The target was a DUF2493 domain-containing protein from Candidatus Saccharibacteria.

Target sequence: MKWLAVVGTREVNDIIRRDIERFVGQKITEGSGIVSGGATGADHEAARLAYEYGLEAARFRIFLPVELELYCQALYDRAADGKCRQDDAIATIALLRDIAKNRSGVLYDTTEFTEVNAESFHARNCQIVALADELVAFRVNYSPGTTFTIDQAQEKGIPVKVFDYTID

Starting minibinder sequence: NPEIQRQQREVREAMLATEAEFLRKFLALAAAGASGGELDRLTSKYFEIGMGLHAQLKALQAME

This is the structural model for those sequences.
Amino acid sequence: MKWLAVVGTREVNDIIRRDIERFVGQKITEGSGIVSGGATGADHEAARLAYEYGLEAARFRIFLPVELELYCQALYDRAADGKCRQDDAIATIALLRDIAKNRSGVLYDTTEFTEVNAESFHARNCQIVALADELVAFRVNYSPGTTFTIDQAQEKGIPVKVFDYTID
Amino acid sequence: NPEIQRQQREVREAMLATEAEFLRKFLALAAAGASGGELDRLTSKYFEIGMGLHAQLKALQAME
Repeated sequence: MKWLAVVGTREVNDIIRRDIERFVGQKITEGSGIVSGGATGADHEAARLAYEYGLEAARFRIFLPVELELYCQALYDRAADGKCRQDDAIATIALLRDIAKNRSGVLYDTTEFTEVNAESFHARNCQIVALADELVAFRVNYSPGTTFTIDQAQEKGIPVKVFDYTID
Repeated sequence: NPEIQRQQREVREAMLATEAEFLRKFLALAAAGASGGELDRLTSKYFEIGMGLHAQLKALQAME
């Protein structure tokens, strides 16, 4: 079994969503495991697909930068500040809580960090790349965060597929 | 404190129920072709409820 890491934009449109569903859905049907972060956007869509396909902990992993409740609080705060869409935040929170309740062993939240920041995101991204046998990225406007994770996967020497989008 | 921990669990259960109810209603409206305005009103209603529960949980955690 190969682990596919899914990374990318924190906000998806219909074109990006369809590309995620097609590519990641095909990898799931081929027998791949899915690993991602708990962010909105590409992370959310990958996790939703893995969950809807019925993947369990042997084939499904989500790394969070902090404990689930702290992460959910951070998502509410970001949406309240206008830093992400409210519907995206609620949908991601609902999915993560449902996974935590109904899909044991999928969520991995570390207790060593108590804040969502550059350090805890970096540690989380290192865990994703460390598990990955291949990576797919859904990158919008050459995002530095997504690019950094692509660079980590390339340094590891695993196959990387990049879907690039330019959105005004 | 066992009572504060019990109250925290109750608030978390309410948050989970609120989030699940939002998702159910949002997907149903979207599938029925609801307008962006209808979806936005639903989102704002449930986000306000969720933010209230989030504030309650933060207050209880500060007491722990």

All complexes were modelled, and every binding outcome is a prediction from those models rather than a measurement.

The F47→A variant was predicted to bind far more weakly than its parent, the starting design. F47, on binder helix 2, had lain against target Y76, A79, A80, Q86 and I90. With only a methyl there, the binder could not be placed reliably, which suggested that this parent depended on the ring to cover that patch.

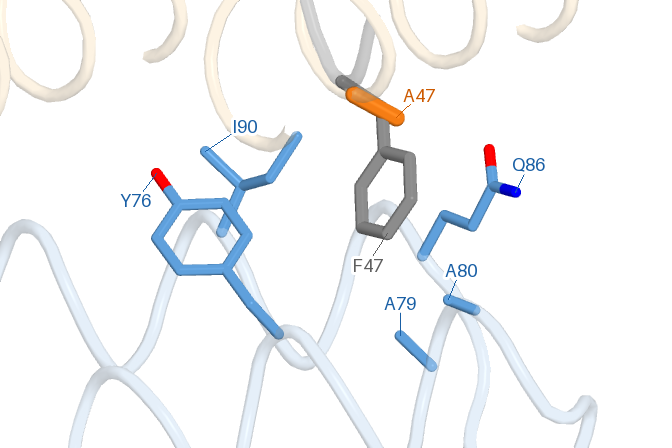
F47→A overlaid on the parent's pose, with the old side chain in gray, the new one in orange, and target Y76, A79, A80, Q86 and I90 in blue. Each close-up shows one of several predicted models, with close polar atoms joined by dashes; a bond that most other predictions lack is treated as absent in the text.

Variant H54→R was computed to be strongly affinity-lowering. The histidine, further along helix 2, had hydrogen-bonded to target D77 while resting against Q73 and Y76. Arginine could in principle pair with an aspartate, but no convincing complex emerged, perhaps because it was too long for a site that suited a compact ring.

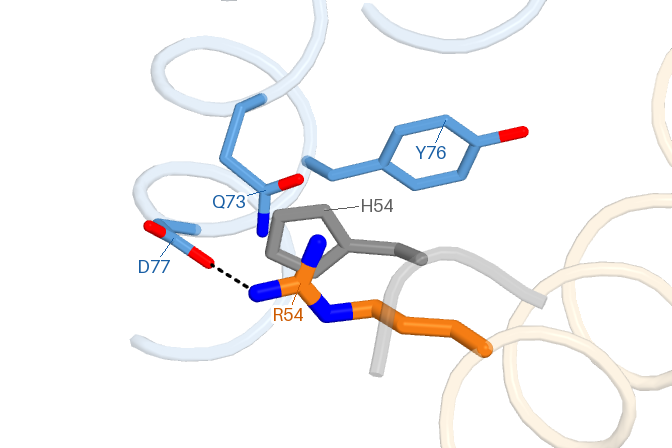
H54→R beside target Q73, Y76 and D77.

Applied to the starting design, A30→R was predicted to be highly beneficial for binding. The alanine, on helix 1, had made no lasting contact, whereas arginine reached target E52 and formed a salt bridge, despite the positive charge of target R48 nearby. Other contacts changed too, with binder F22 meeting target A94 and binder L23 meeting target D98, so the gain may not have come from the bridge alone. This variant became the parent.

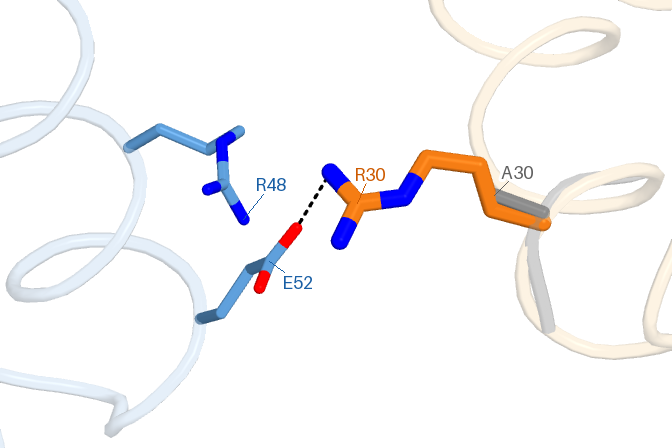
A30→R with target R48 and E52, the old binder overlaid on the new pose.

Against that new parent, the M51→F variant bound far more tightly in the prediction. Both side chains reached from helix 2 to target Y76 and A80, but the variant added contacts elsewhere, from binder F26, T43 and F47 to target D87, Q86 and A80 respectively, while giving up the two just gained by F22 and L23. The rigid ring may have seated the helices better. F51 was carried forward with R30.

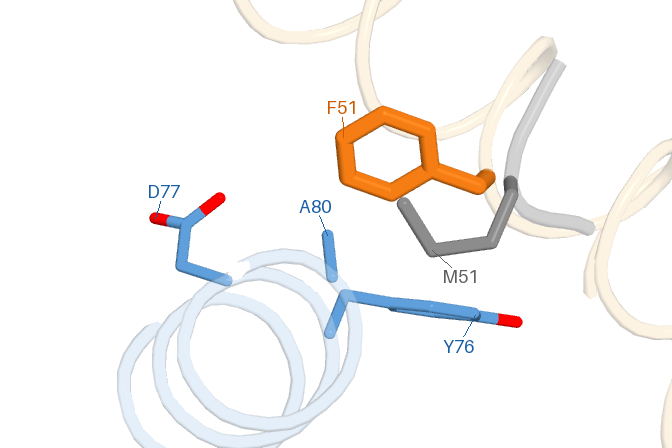
M51→F next to target Y76, D77 and A80.

Variant E19→P came out of the modelling as severely affinity-lowering. From helix 1, E19 had made a hydrogen bond to target Y76 and a salt bridge to R97, and had lain along I90, I93 and A94. Proline can make neither polar interaction and tends to disrupt a helix, and either defect could explain the lack of a credible binding mode.

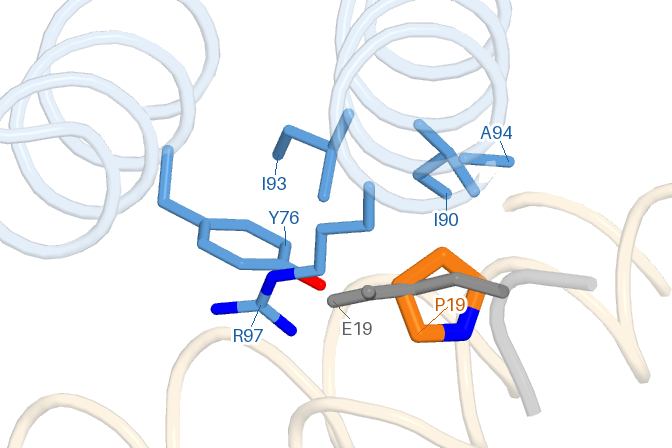
E19→P with target Y76, I90, I93, A94 and R97.

In the same parent, F22→N was predicted to be very detrimental to binding. The helix 1 phenylalanine had covered target I90 and A91, and with asparagine the binder's placement became uncertain. A small polar amide was probably a poor partner for these aliphatic side chains.

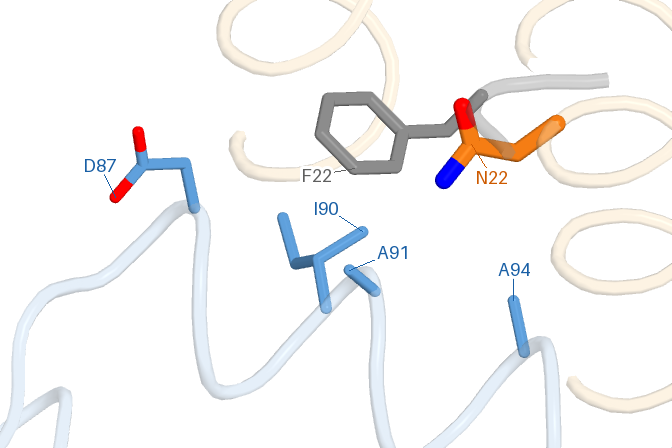
F22→N near target D87, I90, A91 and A94.

The E19→D variant was expected to bind much more weakly than the parent. Aspartate kept the salt bridge to target R97 and the contact with A94, but lost the hydrogen bond to Y76 and the packing against I90 and I93. Neighbouring binder residues M15, F22 and L23 also lost contacts. Charge alone was apparently insufficient without the reach of glutamate's extra methylene.

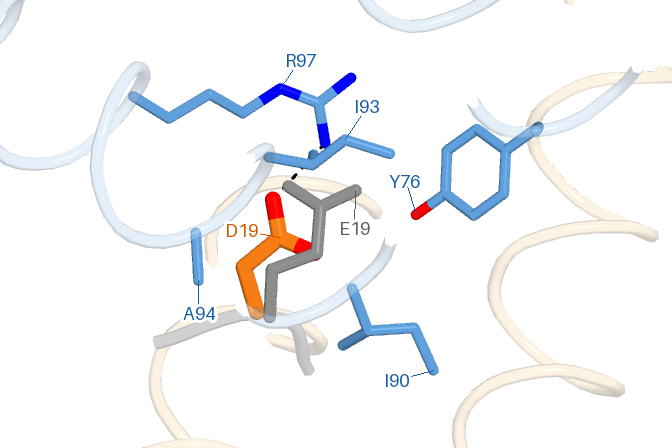
E19→D with target Y76, I90, I93, A94 and R97.

Variant F47→A, now made in the parent carrying A30→R + M51→F, was computed to be affinity-enhancing. Alanine gave up the ring's contacts with target Y76, A79 and A80 and sat against Q86, D87 and I90, and the binder shifted on the target. Binder F22, L23 and L27 picked up target A94, D98 and Y51 respectively, while the losses included a salt bridge from binder R12 to target E69.

The same substitution had been very damaging in the starting design. Plausibly F51 could now cover the vacated patch, leaving a small residue at 47 to let the helices settle differently, although the roles of R30 and F51 in this reversal were not separated. The design with A30→R + M51→F + F47→A became the parent.

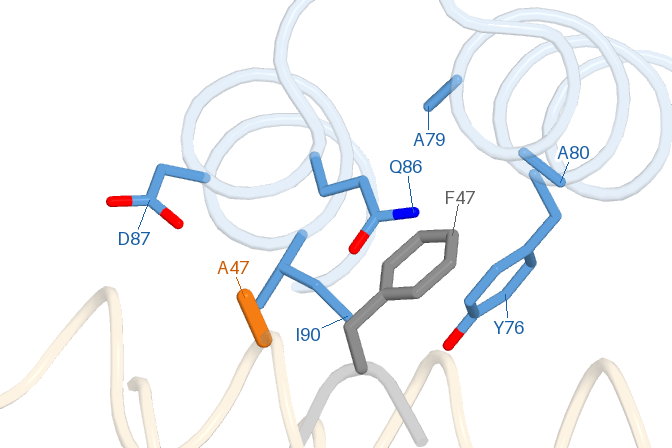
F47→A among target Y76, A79, A80, Q86, D87 and I90.

Applied to this binder, R30→S was predicted to be neutral for binding. Arginine had been bridging to target E21 and E52 and leaning on R48, whereas serine only grazed E52. The contacts did not readily explain this tolerance, given the earlier gain from arginine. Perhaps the bridges mattered less in the shifted pose, or relief of the repulsion from R48 offset their loss. R30 stayed.

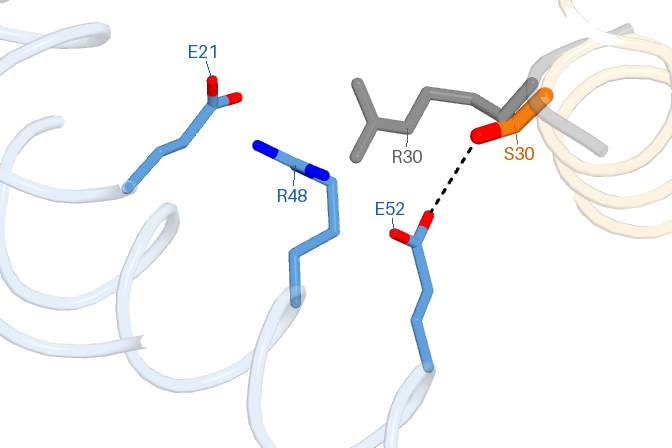
R30→S facing target E21, R48 and E52.

The E48→Q variant and the parent were modelled as binding about equally. Neither side chain at this helix 2 position engaged the target consistently, so removing the charge presumably had little to disturb. The substitution was not kept.

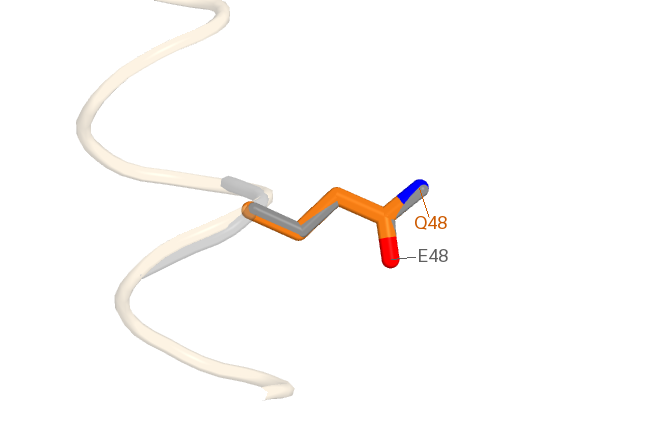
E48→Q, with no target residue near enough to be drawn.

Variant F22→Y was classed by the prediction as affinity-preserving. Tyrosine retained the contacts with target A91 and A94 and also touched I90. Set beside the asparagine result in an earlier parent, this suggested that a polar group was acceptable as long as the ring's packing surface remained. The parent kept F22.

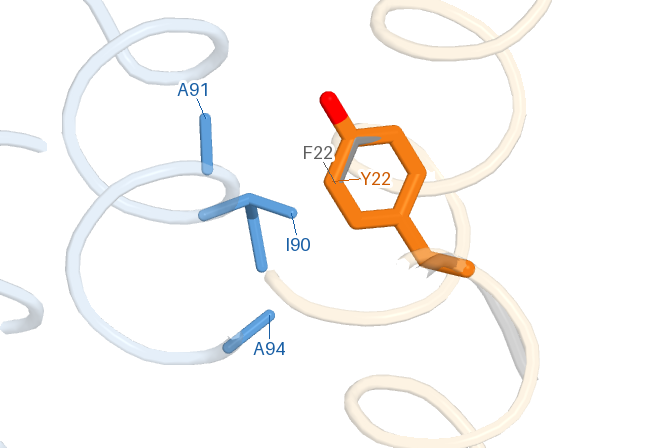
F22→Y against target I90, A91 and A94.

On helix 1, M15→Y was predicted to be detrimental to binding. Methionine had rested on target Y76; tyrosine did so too and added a hydrogen bond to Q73, while binder E19 gained packing against target R97. These contacts did not account for the decline, but they were a reminder that an added hydrogen bond need not improve a design.

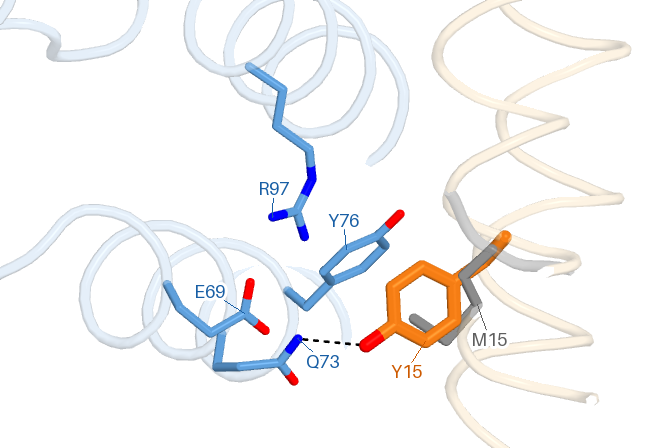
M15→Y with target E69, Q73, Y76 and R97.

Compared with the parent, the G50→W variant had far weaker predicted binding. The helix 2 glycine had only brushed target Y76 and I90, whereas tryptophan pressed against both and against I93. In exchange, binder E19 lost its packing on target Y76 and I93, and binder A47 lost target I90. The indole seemed to act as a wedge, displacing its neighbours from the surface.

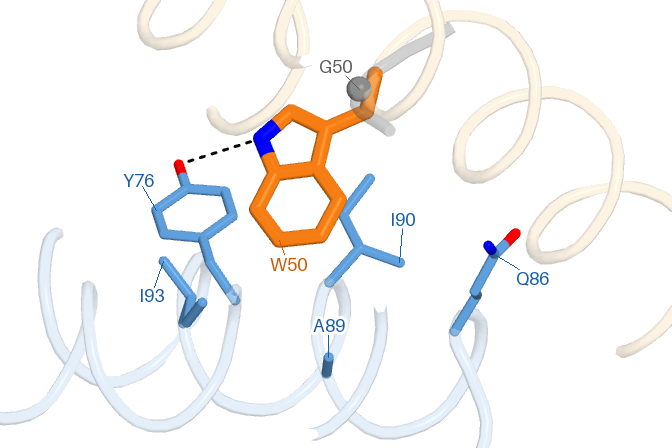
G50→W among target Y76, Q86, A89, I90 and I93.

Variant R30→K was computed to preserve affinity. Lysine kept the salt bridge to target E21 and stayed close to R48, but touched E52 without bridging to it. As with serine, the exact pattern of charge pairs seemed to matter little in this parent, which was left unchanged.

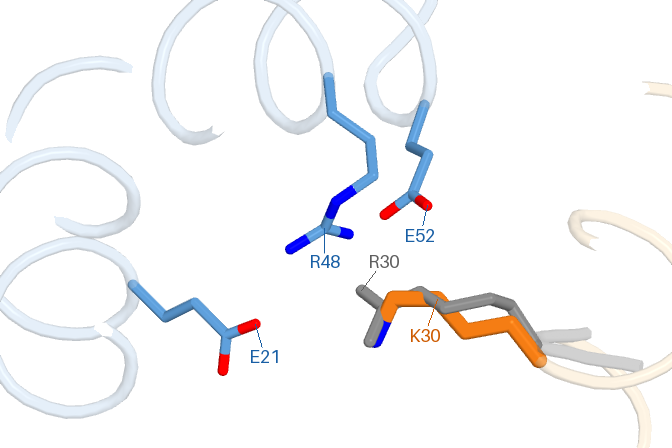
R30→K facing target E21, R48 and E52.

Introduced into the same parent, L23→K was predicted to be highly detrimental to binding. The helix 1 leucine had nestled against target A94, L95 and D98, and the lysine variant gave no well-defined complex. The cost of placing a charge against A94 and L95 probably outweighed any attraction to D98.

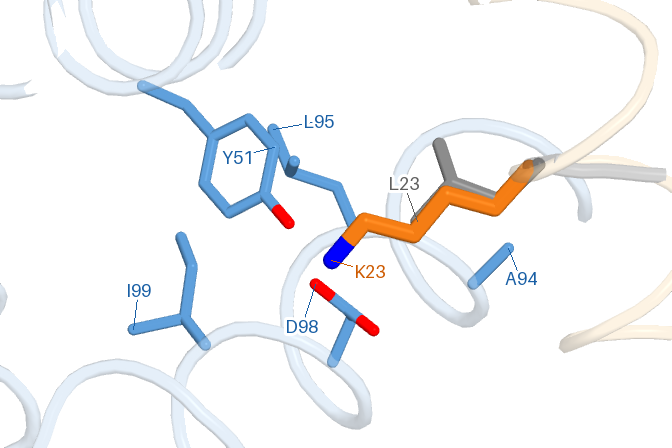
L23→K overlaid on the parent's pose, with target Y51, A94, L95, D98 and I99.

The F51→M variant was expected to bind about as well as the parent. Methionine still covered target Y76, A79, A80 and Q86, though it missed A89, and binder E19 lost its packing against target Y76. Phenylalanine's large advantage had appeared while F47 was present, so it seemed to depend on the surrounding residues and the pose. F51 was retained.

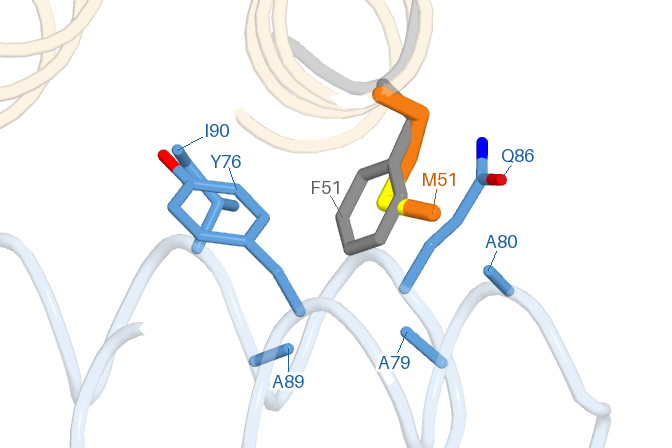
F51→M with target Y76, A79, A80, Q86, A89 and I90.

Variant L16→Q was modelled as affinity-preserving. Both residues lay against target R97 from helix 1. Glutamine's methylenes can run alongside an arginine much as leucine does, so this contact probably did not require a fully hydrophobic partner. L16 stayed.

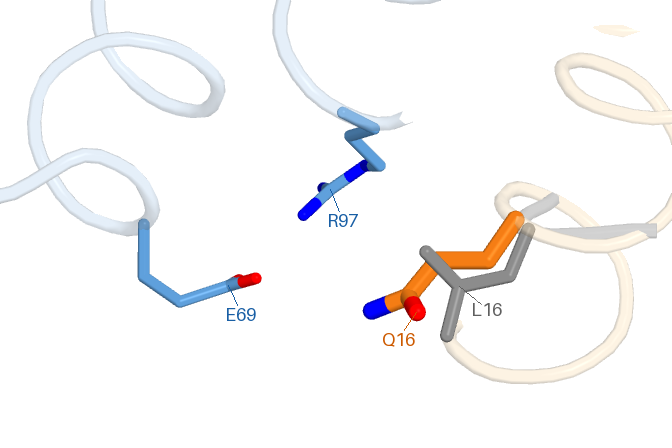
L16→Q near target E69 and R97.

Toward the end of helix 2, K58→H was predicted to be neutral for binding. Lysine's salt bridge to target D77 gave way to a hydrogen bond from histidine. Either polar partner appeared to serve the carboxylate, and the parent kept K58.

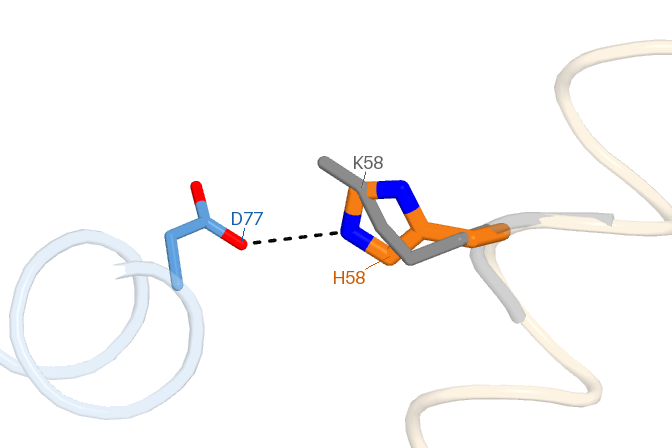
K58→H beside target D77.

The L27→M variant and the parent bound about the same in the prediction. From helix 1, leucine had touched target Y51 and E52, and methionine kept both while extending to R48. The two similarly sized hydrophobic residues seemed interchangeable here, and the substitution was not carried forward.

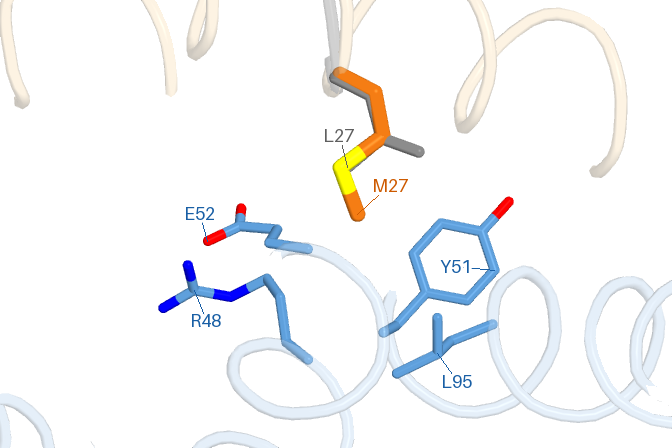
L27→M with target R48, Y51, E52 and L95.

The best design overall therefore carried A30→R + F47→A + M51→F. It was predicted to bind far better than the starting design, and its interface was modelled with confidence.

Final sequence: NPEIQRQQREVREAMLATEAEFLRKFLALRAAGASGGELDRLTSKYAEIGFGLHAQLKALQAME

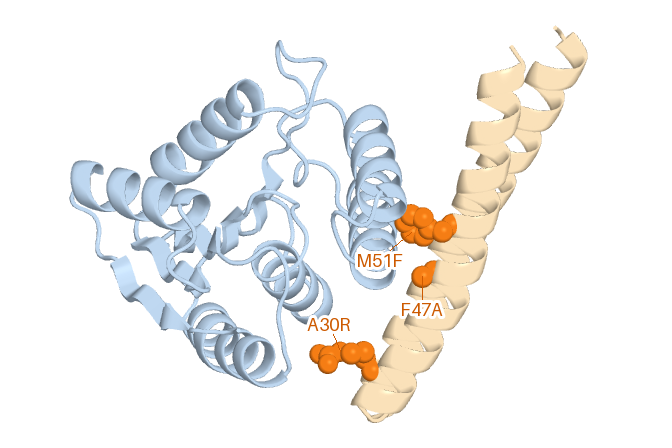
The whole final complex, with the target in pale blue, the binder in pale orange and the side chains that differ from the start as orange spheres.

For this target, the predictions favor a binder whose two helices cover the helical surface from Y76 to D98. On binder helix 1, they favor glutamate at 19, long enough to reach both target Y76 and R97, an aromatic ring at 22 over target A91 and A94, and leucine at 23 against target A94 and L95. On helix 2, they favor histidine at 54 for target Y76 and D77, phenylalanine or methionine at 51 over target Y76, A79 and A80, and glycine rather than a bulky residue at 50.

Some preferences depend on context. Alanine at binder position 47 is favored with R30 and F51 in place, whereas the starting design needed the ring. R30 and F51 each brought a large predicted gain on arrival, yet either could be replaced singly in the final design, R30 by serine or lysine and F51 by methionine. Binder positions 16, 27, 48 and 58 also tolerated the alternatives tried. The changes to avoid, by these predictions, are a shorter acid or proline at 19, a small polar residue at 22, lysine at 23, arginine at 54, tryptophan at 50 and, less severely, tyrosine at 15.